User: How can a nanobody grip a mostly helical surface where exposed aromatic and leucine side chains lie among charged ones? The target is a hydrolase from an unclassified Nitrosopumilus, possibly just one domain of it.

Target sequence: MVPEEEIIEAQKQVIGILFEVVKRFQANSDLDDEYFRLLANEQDGGRLGEILKERKENAGIIGRLLEQLET

Starting nanobody: QVQLQESGGGLVQPGGSLRLSCAASGRLFDDYLMSWFRQAPGKEREFVAVARRGNSKTFYADSVQGRFTVSRDDAKNTVYLQMNSLKPEDTAVYYCAIRDDYSPSVSWQYWGQGTQVTVSA

Co-folded model of the target and the binder:
Amino acid sequence: MVPEEEIIEAQKQVIGILFEVVKRFQANSDLDDEYFRLLANEQDGGRLGEILKERKENAGIIGRLLEQLET
Amino acid sequence: QVQLQESGGGLVQPGGSLRLSCAASGRLFDDYLMSWFRQAPGKEREFVAVARRGNSKTFYADSVQGRFTVSRDDAKNTVYLQMNSLKPEDTAVYYCAIRDDYSPSVSWQYWGQGTQVTVSA
Repeated sequence: MVPEEEIIEAQKQVIGILFEVVKRFQANSDLDDEYFRLLANEQDGGRLGEILKERKENAGIIGRLLEQLET
Repeated sequence: QVQLQESGGGLVQPGGSLRLSCAASGRLFDDYLMSWFRQAPGKEREFVAVARRGNSKTFYADSVQGRFTVSRDDAKNTVYLQMNSLKPEDTAVYYCAIRDDYSPSVSWQYWGQGTQVTVSA
């Protein structure tokens, strides 16, 4: 039988993980809006590379956070 | 090593509709964008619309927003452009293009030969 306070603490941890996942998805959505504007205007200035790096970092963080939910 | 074939162009009256198709074949990127561009006589080529895999993201030029809809059928490696409420200024050769979604360059890597759209009274 798992004590009630252990259940509540696990629920808080899950909520925190999911909140961070949502924030990272939102960040990547904003990065994609900028990415497509740059492609449409054929502008680069080095910003495309930065966006791709940030998208990859956010995706990696999301993947690790989701793995935490499986444990 | 990618071939793109556009189809569906033609002559329509103002206010009419057309649907363009572009099928991709060859050695496709793992994650690719497909887009439409157009070029009217005497003008520079301009962006029209782009779609990501699964239609997870679409983006439009301001001039076509609300009138054109881009979509993909990934099973067929095909992008479509549904053009509604057509205007004379939409008259152009429409090109399909494809690129690696992870390329840091603004360039589109492969282009089709184009299909003519003419909007005339």

Expert: It has to cover the greasy patch while giving nearby charges partners or access to water. All structures and changes in binding here are computed, not measured. Numbering runs sequentially along each chain, not by an antibody scheme. Replacements are always in the binder, and each variant is compared with the baseline, the best design so far.

User: What happens with valine 50 to tryptophan, proline 104 to valine and valine 106 to tyrosine?

Expert: The combination is predicted to be strongly harmful. In the baseline, Val50 in CDR2 rests against target Phe36, while in CDR3 Val106 meets target Leu39 and Glu42 and Pro104 grazes the surface. The variant cannot be placed reliably, so crowding by the larger rings is only a guess.

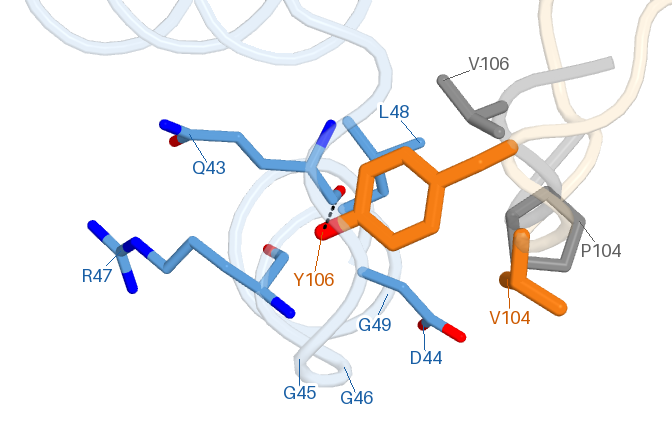
Valine 106 to tyrosine and proline 104 to valine near target Asp44 and Leu48, with old side chains gray, new ones orange and target residues blue. Here and below, any dashes link polar atoms that lie close in one sampled model; the text follows the consensus of the predictions, so the two can differ.

User: And proline 104 to alanine with valine 106 to alanine?

Expert: This pair is predicted to be harmless. Ala104 keeps proline's light contacts, and Ala106 trades target Leu39 for Gln43 and Asp44 while retaining Glu42. The baseline stays.

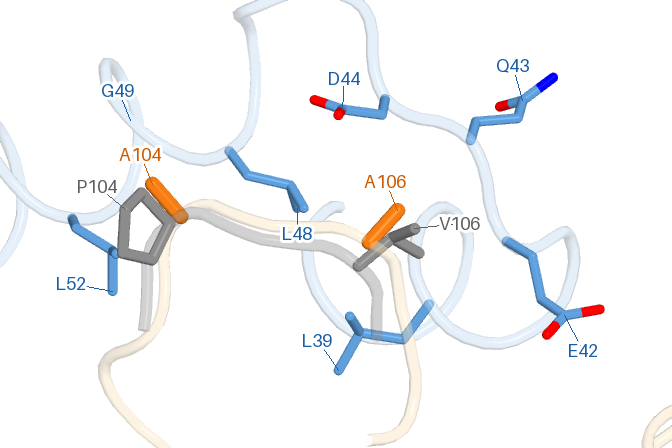
Valine 106 to alanine and proline 104 to alanine beside target Leu39, Glu42 and Leu48.

User: What about valine 50 to leucine, aspartate 100 to tyrosine and aspartate 101 to glycine?

Expert: They are predicted to be deleterious, with no dependable binding geometry. Binder Asp100 only brushes target Tyr35, but Asp101 hydrogen-bonds to it. Losing that side chain may matter, as may enlarging Val50.

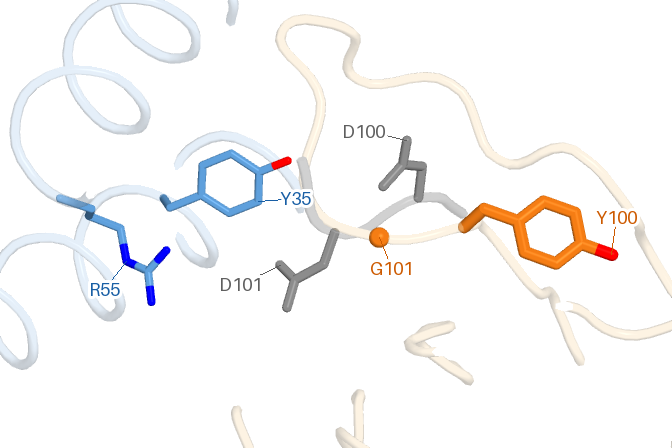
Aspartate 101 to glycine and aspartate 100 to tyrosine near target Tyr35 and Arg55.

User: Leucine 28 to isoleucine and tyrosine 102 to serine?

Expert: The effect is predicted to be neutral. Position 28 in CDR1 makes no lasting contact either way. Ser102 gives up faint contacts with target Tyr35 and Arg55, suggesting that the ring contributes little.

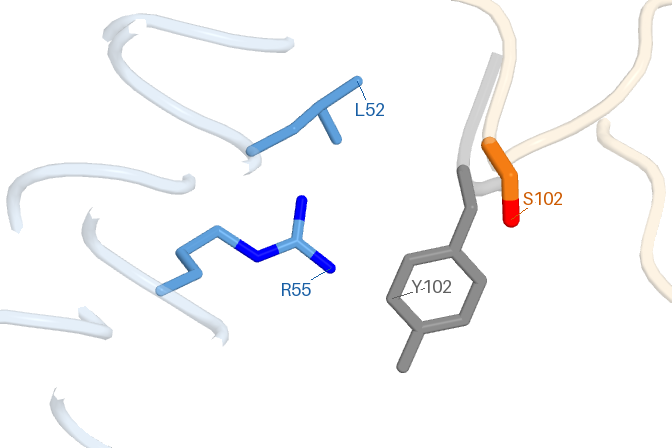
Tyrosine 102 to serine beside target Leu52 and Arg55.

User: How do aspartate 101 to proline and tyrosine 102 to arginine fare?

Expert: Together they are predicted to be harmful, and the pose becomes uncertain. Proline lacks both the carboxylate and the backbone NH of aspartate, which could disrupt bonding to target Tyr35. Arg102 may also repel target Arg55.

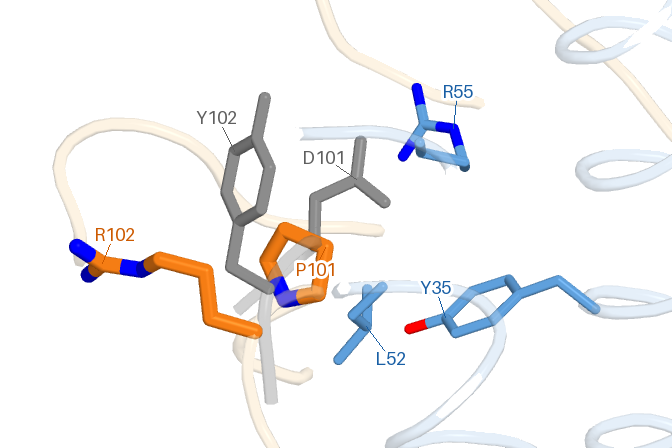
Aspartate 101 to proline and tyrosine 102 to arginine near target Tyr35, Leu52 and Arg55.

User: Phenylalanine 59 to tryptophan with tryptophan 108 to tyrosine?

Expert: This variant is predicted to be beneficial and becomes the baseline. Trp59 in CDR2 keeps phenylalanine's contacts with target Phe36 and Arg37 and reaches Asp33, while Tyr108 loses steady contact with target Leu39. The broader ring at 59 plausibly covers more helix, though neither replacement is isolated.

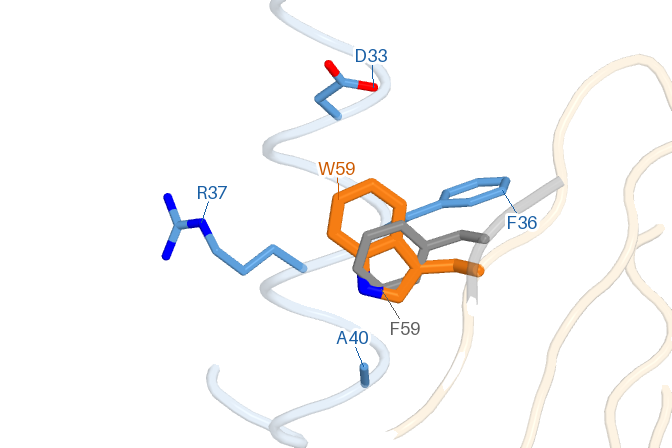
Phenylalanine 59 to tryptophan beside target Asp33, Phe36, Arg37 and Ala40.

User: Arginine 52 to lysine and arginine 99 to lysine?

Expert: The swaps are predicted to be helpful, and both carry forward. Lys52 keeps the salt bridge to target Asp32 and fits more closely against it, though target Arg55 remains nearby. Lys99 preserves contacts with target Tyr35 and Leu39. Binder Lys57 gains hydrogen bonds to target Ser29, so the slimmer side chains may let CDR2 settle.

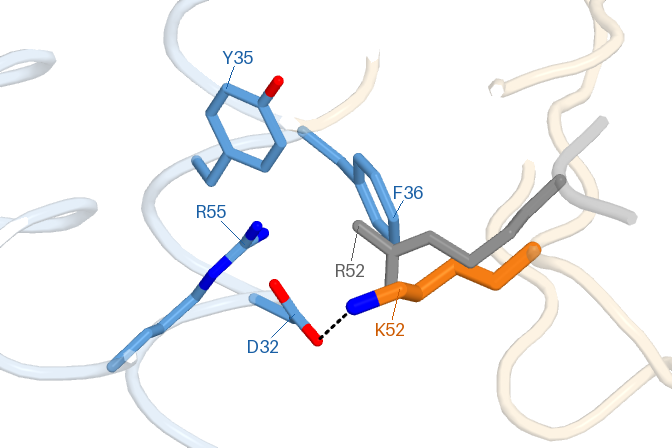
Arginine 52 to lysine among target Asp32, Tyr35, Phe36 and Arg55.

User: Aspartate 101 to serine and tyrosine 108 to asparagine?

Expert: These are predicted to be severely deleterious. In this baseline, Asp101 forms a salt bridge and a backbone hydrogen bond with target Arg55. Ser101 loses both, keeping only its bond to target Tyr35, and Asn108 gives up a marginal contact with target Leu39. The missing charge is the likelier cause.

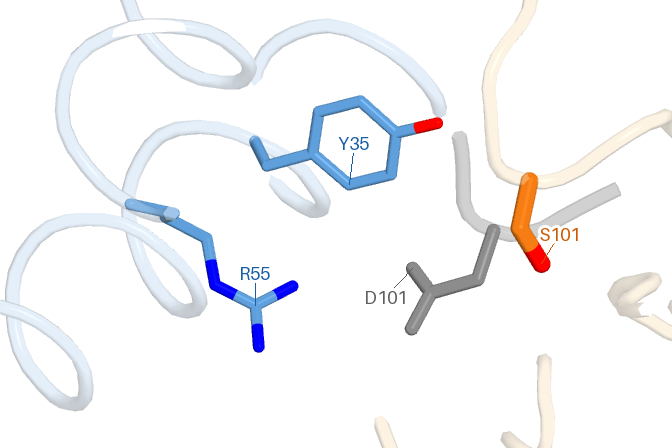
Aspartate 101 to serine near target Tyr35 and Arg55.

User: What of tyrosine 102 to phenylalanine and valine 106 to isoleucine?

Expert: The result is predicted to be neutral, leaving the baseline unchanged. Phe102 skims the same surface as tyrosine. Ile106 extends to target Asp44 and Leu48, but binder Asp101 now sits near target Asp32, a like charge that may offset any gain.

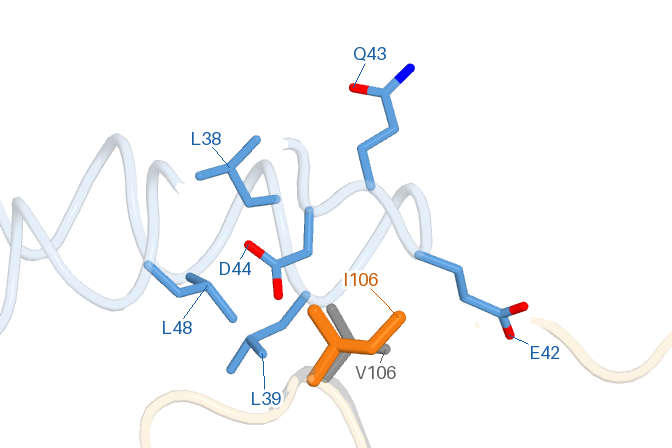
Valine 106 to isoleucine among target Leu39, Glu42, Asp44 and Leu48.

User: Valine 50 to tryptophan with lysine 52 to serine?

Expert: That is predicted to be very harmful, and no trustworthy pose emerges. Both original residues touch target Phe36. Tryptophan may overfill that space, and serine cannot replace lysine's salt bridge to target Asp32.

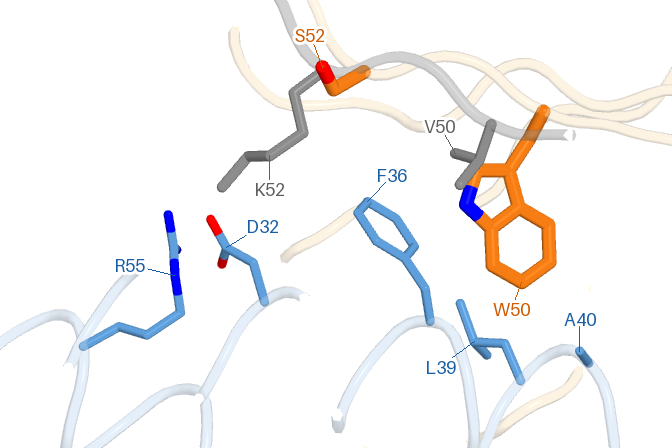
Lysine 52 to serine and valine 50 to tryptophan near target Asp32 and Phe36.

User: Serine 103 to aspartate and valine 106 to glycine?

Expert: This pairing is predicted to be deleterious. Asp103 stays as peripheral as serine, while Gly106 loses valine's snug fit against target Leu39 and Glu42. Glycine may loosen the loop, or the added negative charge may suit this acidic target poorly.

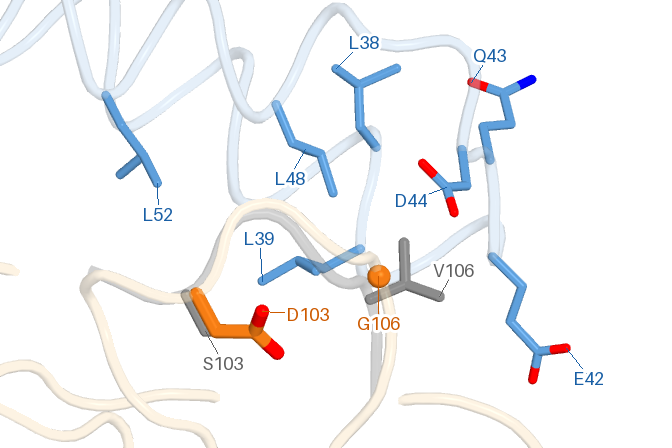
Valine 106 to glycine and serine 103 to aspartate near target Leu39, Glu42 and Leu52.

User: Aspartate 101 to threonine and valine 106 to serine?

Expert: The variant is predicted to be strongly deleterious. Thr101 keeps the backbone bond to target Tyr35 but loses target Arg55, again pointing to the carboxylate. Ser106 only grazes the surface valine covers, and binder Lys57 lets go of target Ser29.

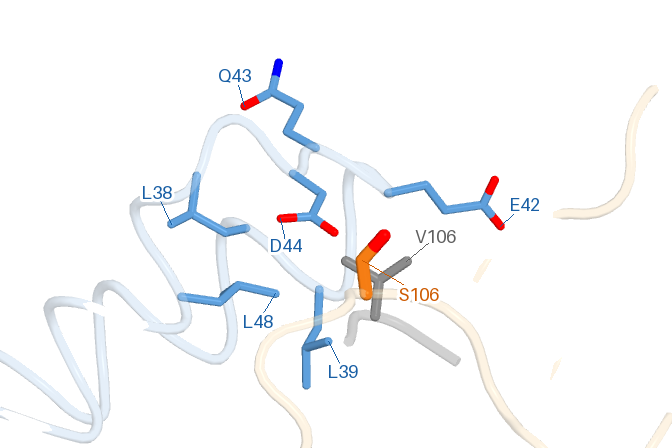
Valine 106 to serine beside target Leu39, Glu42 and Asp44.

User: Aspartate 100 to glycine, tyrosine 102 to glutamine and serine 105 to alanine?

Expert: The set is predicted to be harmful. All these CDR3 positions touch the target lightly before and after. Binder Ser103 gains a backbone bond to target Tyr35 as binder Leu33 loses contact with it, so the contacts offer no clear explanation.

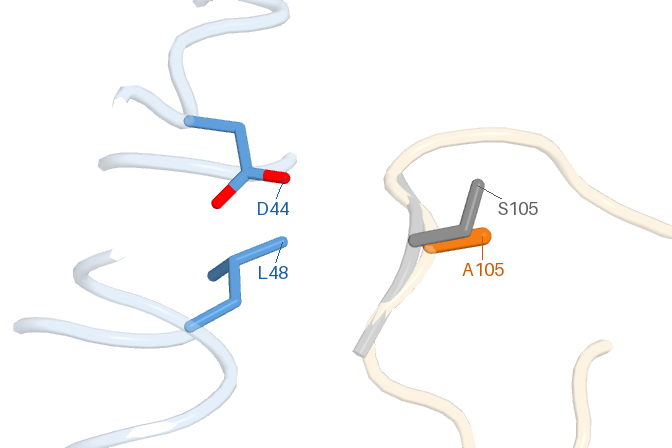
Serine 105 to alanine near target Asp44 and Leu48.

User: Valine 50 to phenylalanine and valine 106 to leucine?

Expert: They are predicted to be highly deleterious, leaving the binder's placement unresolved. Since the similarly sized isoleucine is tolerated at 106, suspicion falls more on the ring at 50, where valine already touches target Phe36.

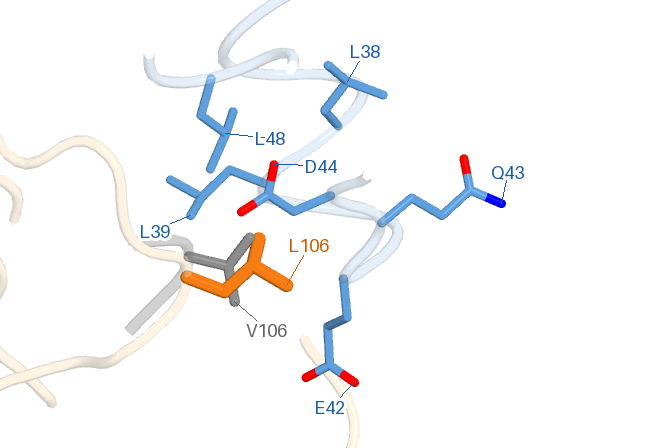
Valine 106 to leucine near target Leu39, Glu42 and Leu48.

User: Lysine 52 to arginine, tryptophan 59 to phenylalanine and tyrosine 108 to tryptophan?

Expert: Restoring these starting residues is predicted to be harmful. Arg52 keeps its salt bridge, but Phe59 no longer reaches target Asp33 or Ala40, and binder Lys57 loses target Ser29. Position 108 stays marginal, so the cost probably arises in CDR2.

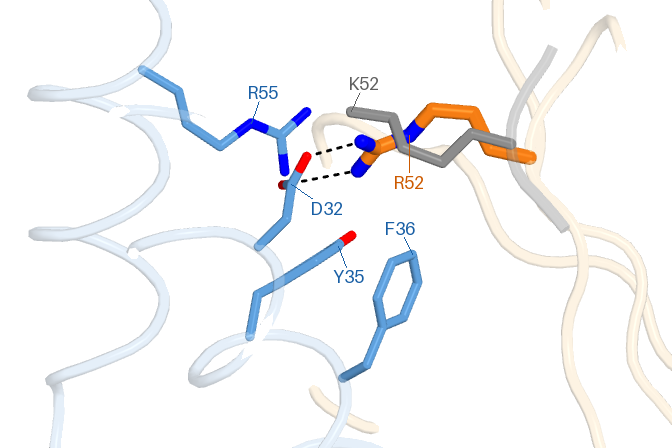
Lysine 52 to arginine beside target Asp32, Phe36 and Arg55.

User: Tyrosine 102 to phenylalanine, serine 103 to arginine and tyrosine 108 to tryptophan?

Expert: This combination is predicted to be beneficial and is the new baseline. The replaced positions keep their slight contacts, while binder Pro104 settles against target Leu48. Arg103 might complement the target's overall negative charge, but it forms no salt bridge and cannot be credited alone.

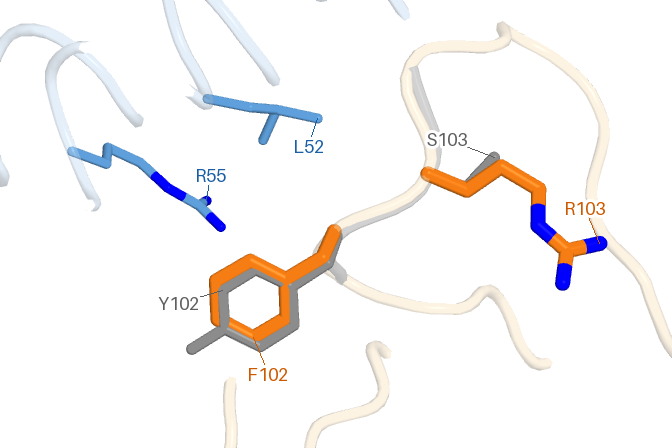
Serine 103 to arginine and tyrosine 102 to phenylalanine near target Leu52 and Arg55.

User: Lysine 57 to tyrosine with tryptophan 59 to phenylalanine?

Expert: The change is predicted to be severely harmful. Tyr57 hydrogen-bonds to target Asp33 and touches Phe36, but sacrifices lysine's salt bridge to Asp33 and bonds to Ser29. Phe59 also covers less helix. The new contacts apparently cannot make up for these losses.

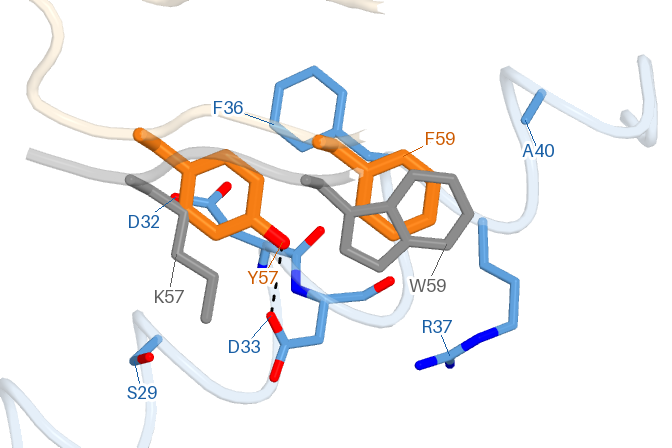
Lysine 57 to tyrosine and tryptophan 59 to phenylalanine along target Ser29, Asp33, Phe36 and Arg37.

User: Valine 50 to threonine, arginine 103 to leucine and proline 104 to valine?

Expert: These are predicted to be strongly harmful. The binder shifts: Thr50 still meets target Phe36, but Leu103 drifts toward target Ala59, and Val104 loses proline's hold on target Leu48 and Leu52. Binder Glu46 also approaches the like charge of target Glu42. Proline may help shape the loop, although alanine is tolerated there in an earlier baseline.

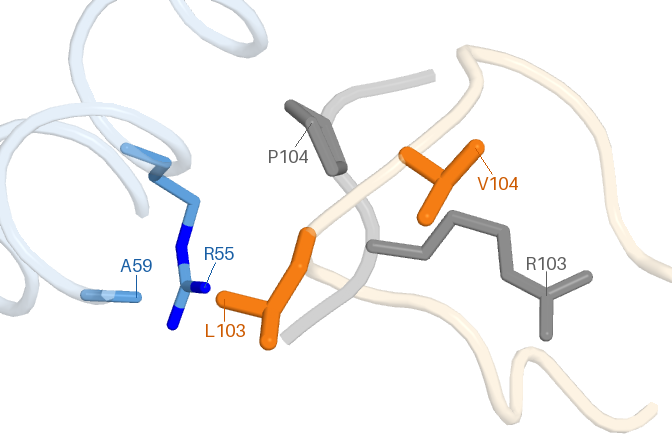
Proline 104 to valine and arginine 103 to leucine near target Arg55 and Ala59, with the old binder overlaid on the new pose.

User: Leucine 33 to valine and serine 105 to glutamate?

Expert: The pair is predicted to be very deleterious, with no reliable pose. Valine may be too short to reach target Phe36 from CDR1 as leucine does, and Glu105 could bring negative charge near target Asp44.

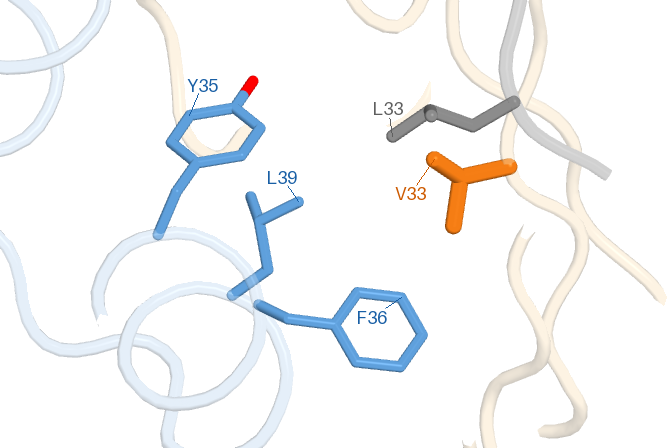
Leucine 33 to valine beside target Tyr35, Phe36 and Leu39.

User: Which design comes out best, and what does this target want?

Expert: The best carries Lys52, Trp59, Lys99, Phe102 and Arg103. It is predicted to bind far better than the start, with moderate confidence in its interface.

Final nanobody: QVQLQESGGGLVQPGGSLRLSCAASGRLFDDYLMSWFRQAPGKEREFVAVAKRGNSKTWYADSVQGRFTVSRDDAKNTVYLQMNSLKPEDTAVYYCAIKDDFRPSVSWQYWGQGTQVTVSA

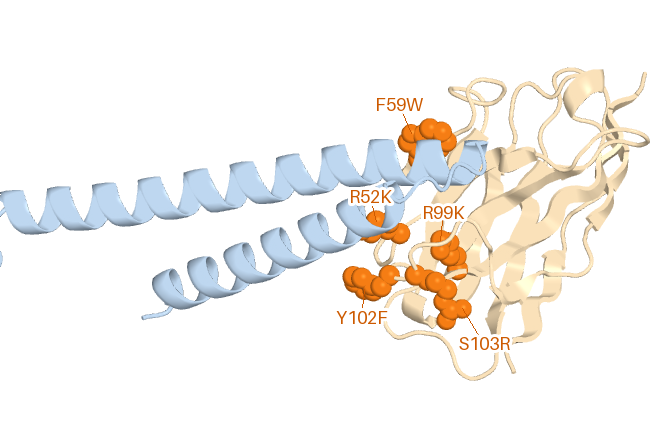
The final complex, with the target pale blue, the binder pale orange and side chains that differ from the start as orange spheres.

The predictions favor surrounding target Phe36 with a leucine at binder position 33, a compact valine at 50 and a broad tryptophan at 59, with framework Phe47 against target Ala40. Around that core, they favor lysines at 52 and 57 for target Asp32 and Asp33, and aspartate at 101 for target Tyr35 and Arg55. Binder Lys99 and a modest nonpolar residue at 106 cover target Leu39, while Pro104 meets target Leu48 and Leu52.

Because the replacements come in groups, the cautions are inferences: avoid bulk at 50, loss of charge at 52, 57 or 101, glycine or serine at 106, and new acidic residues at 103 or 105.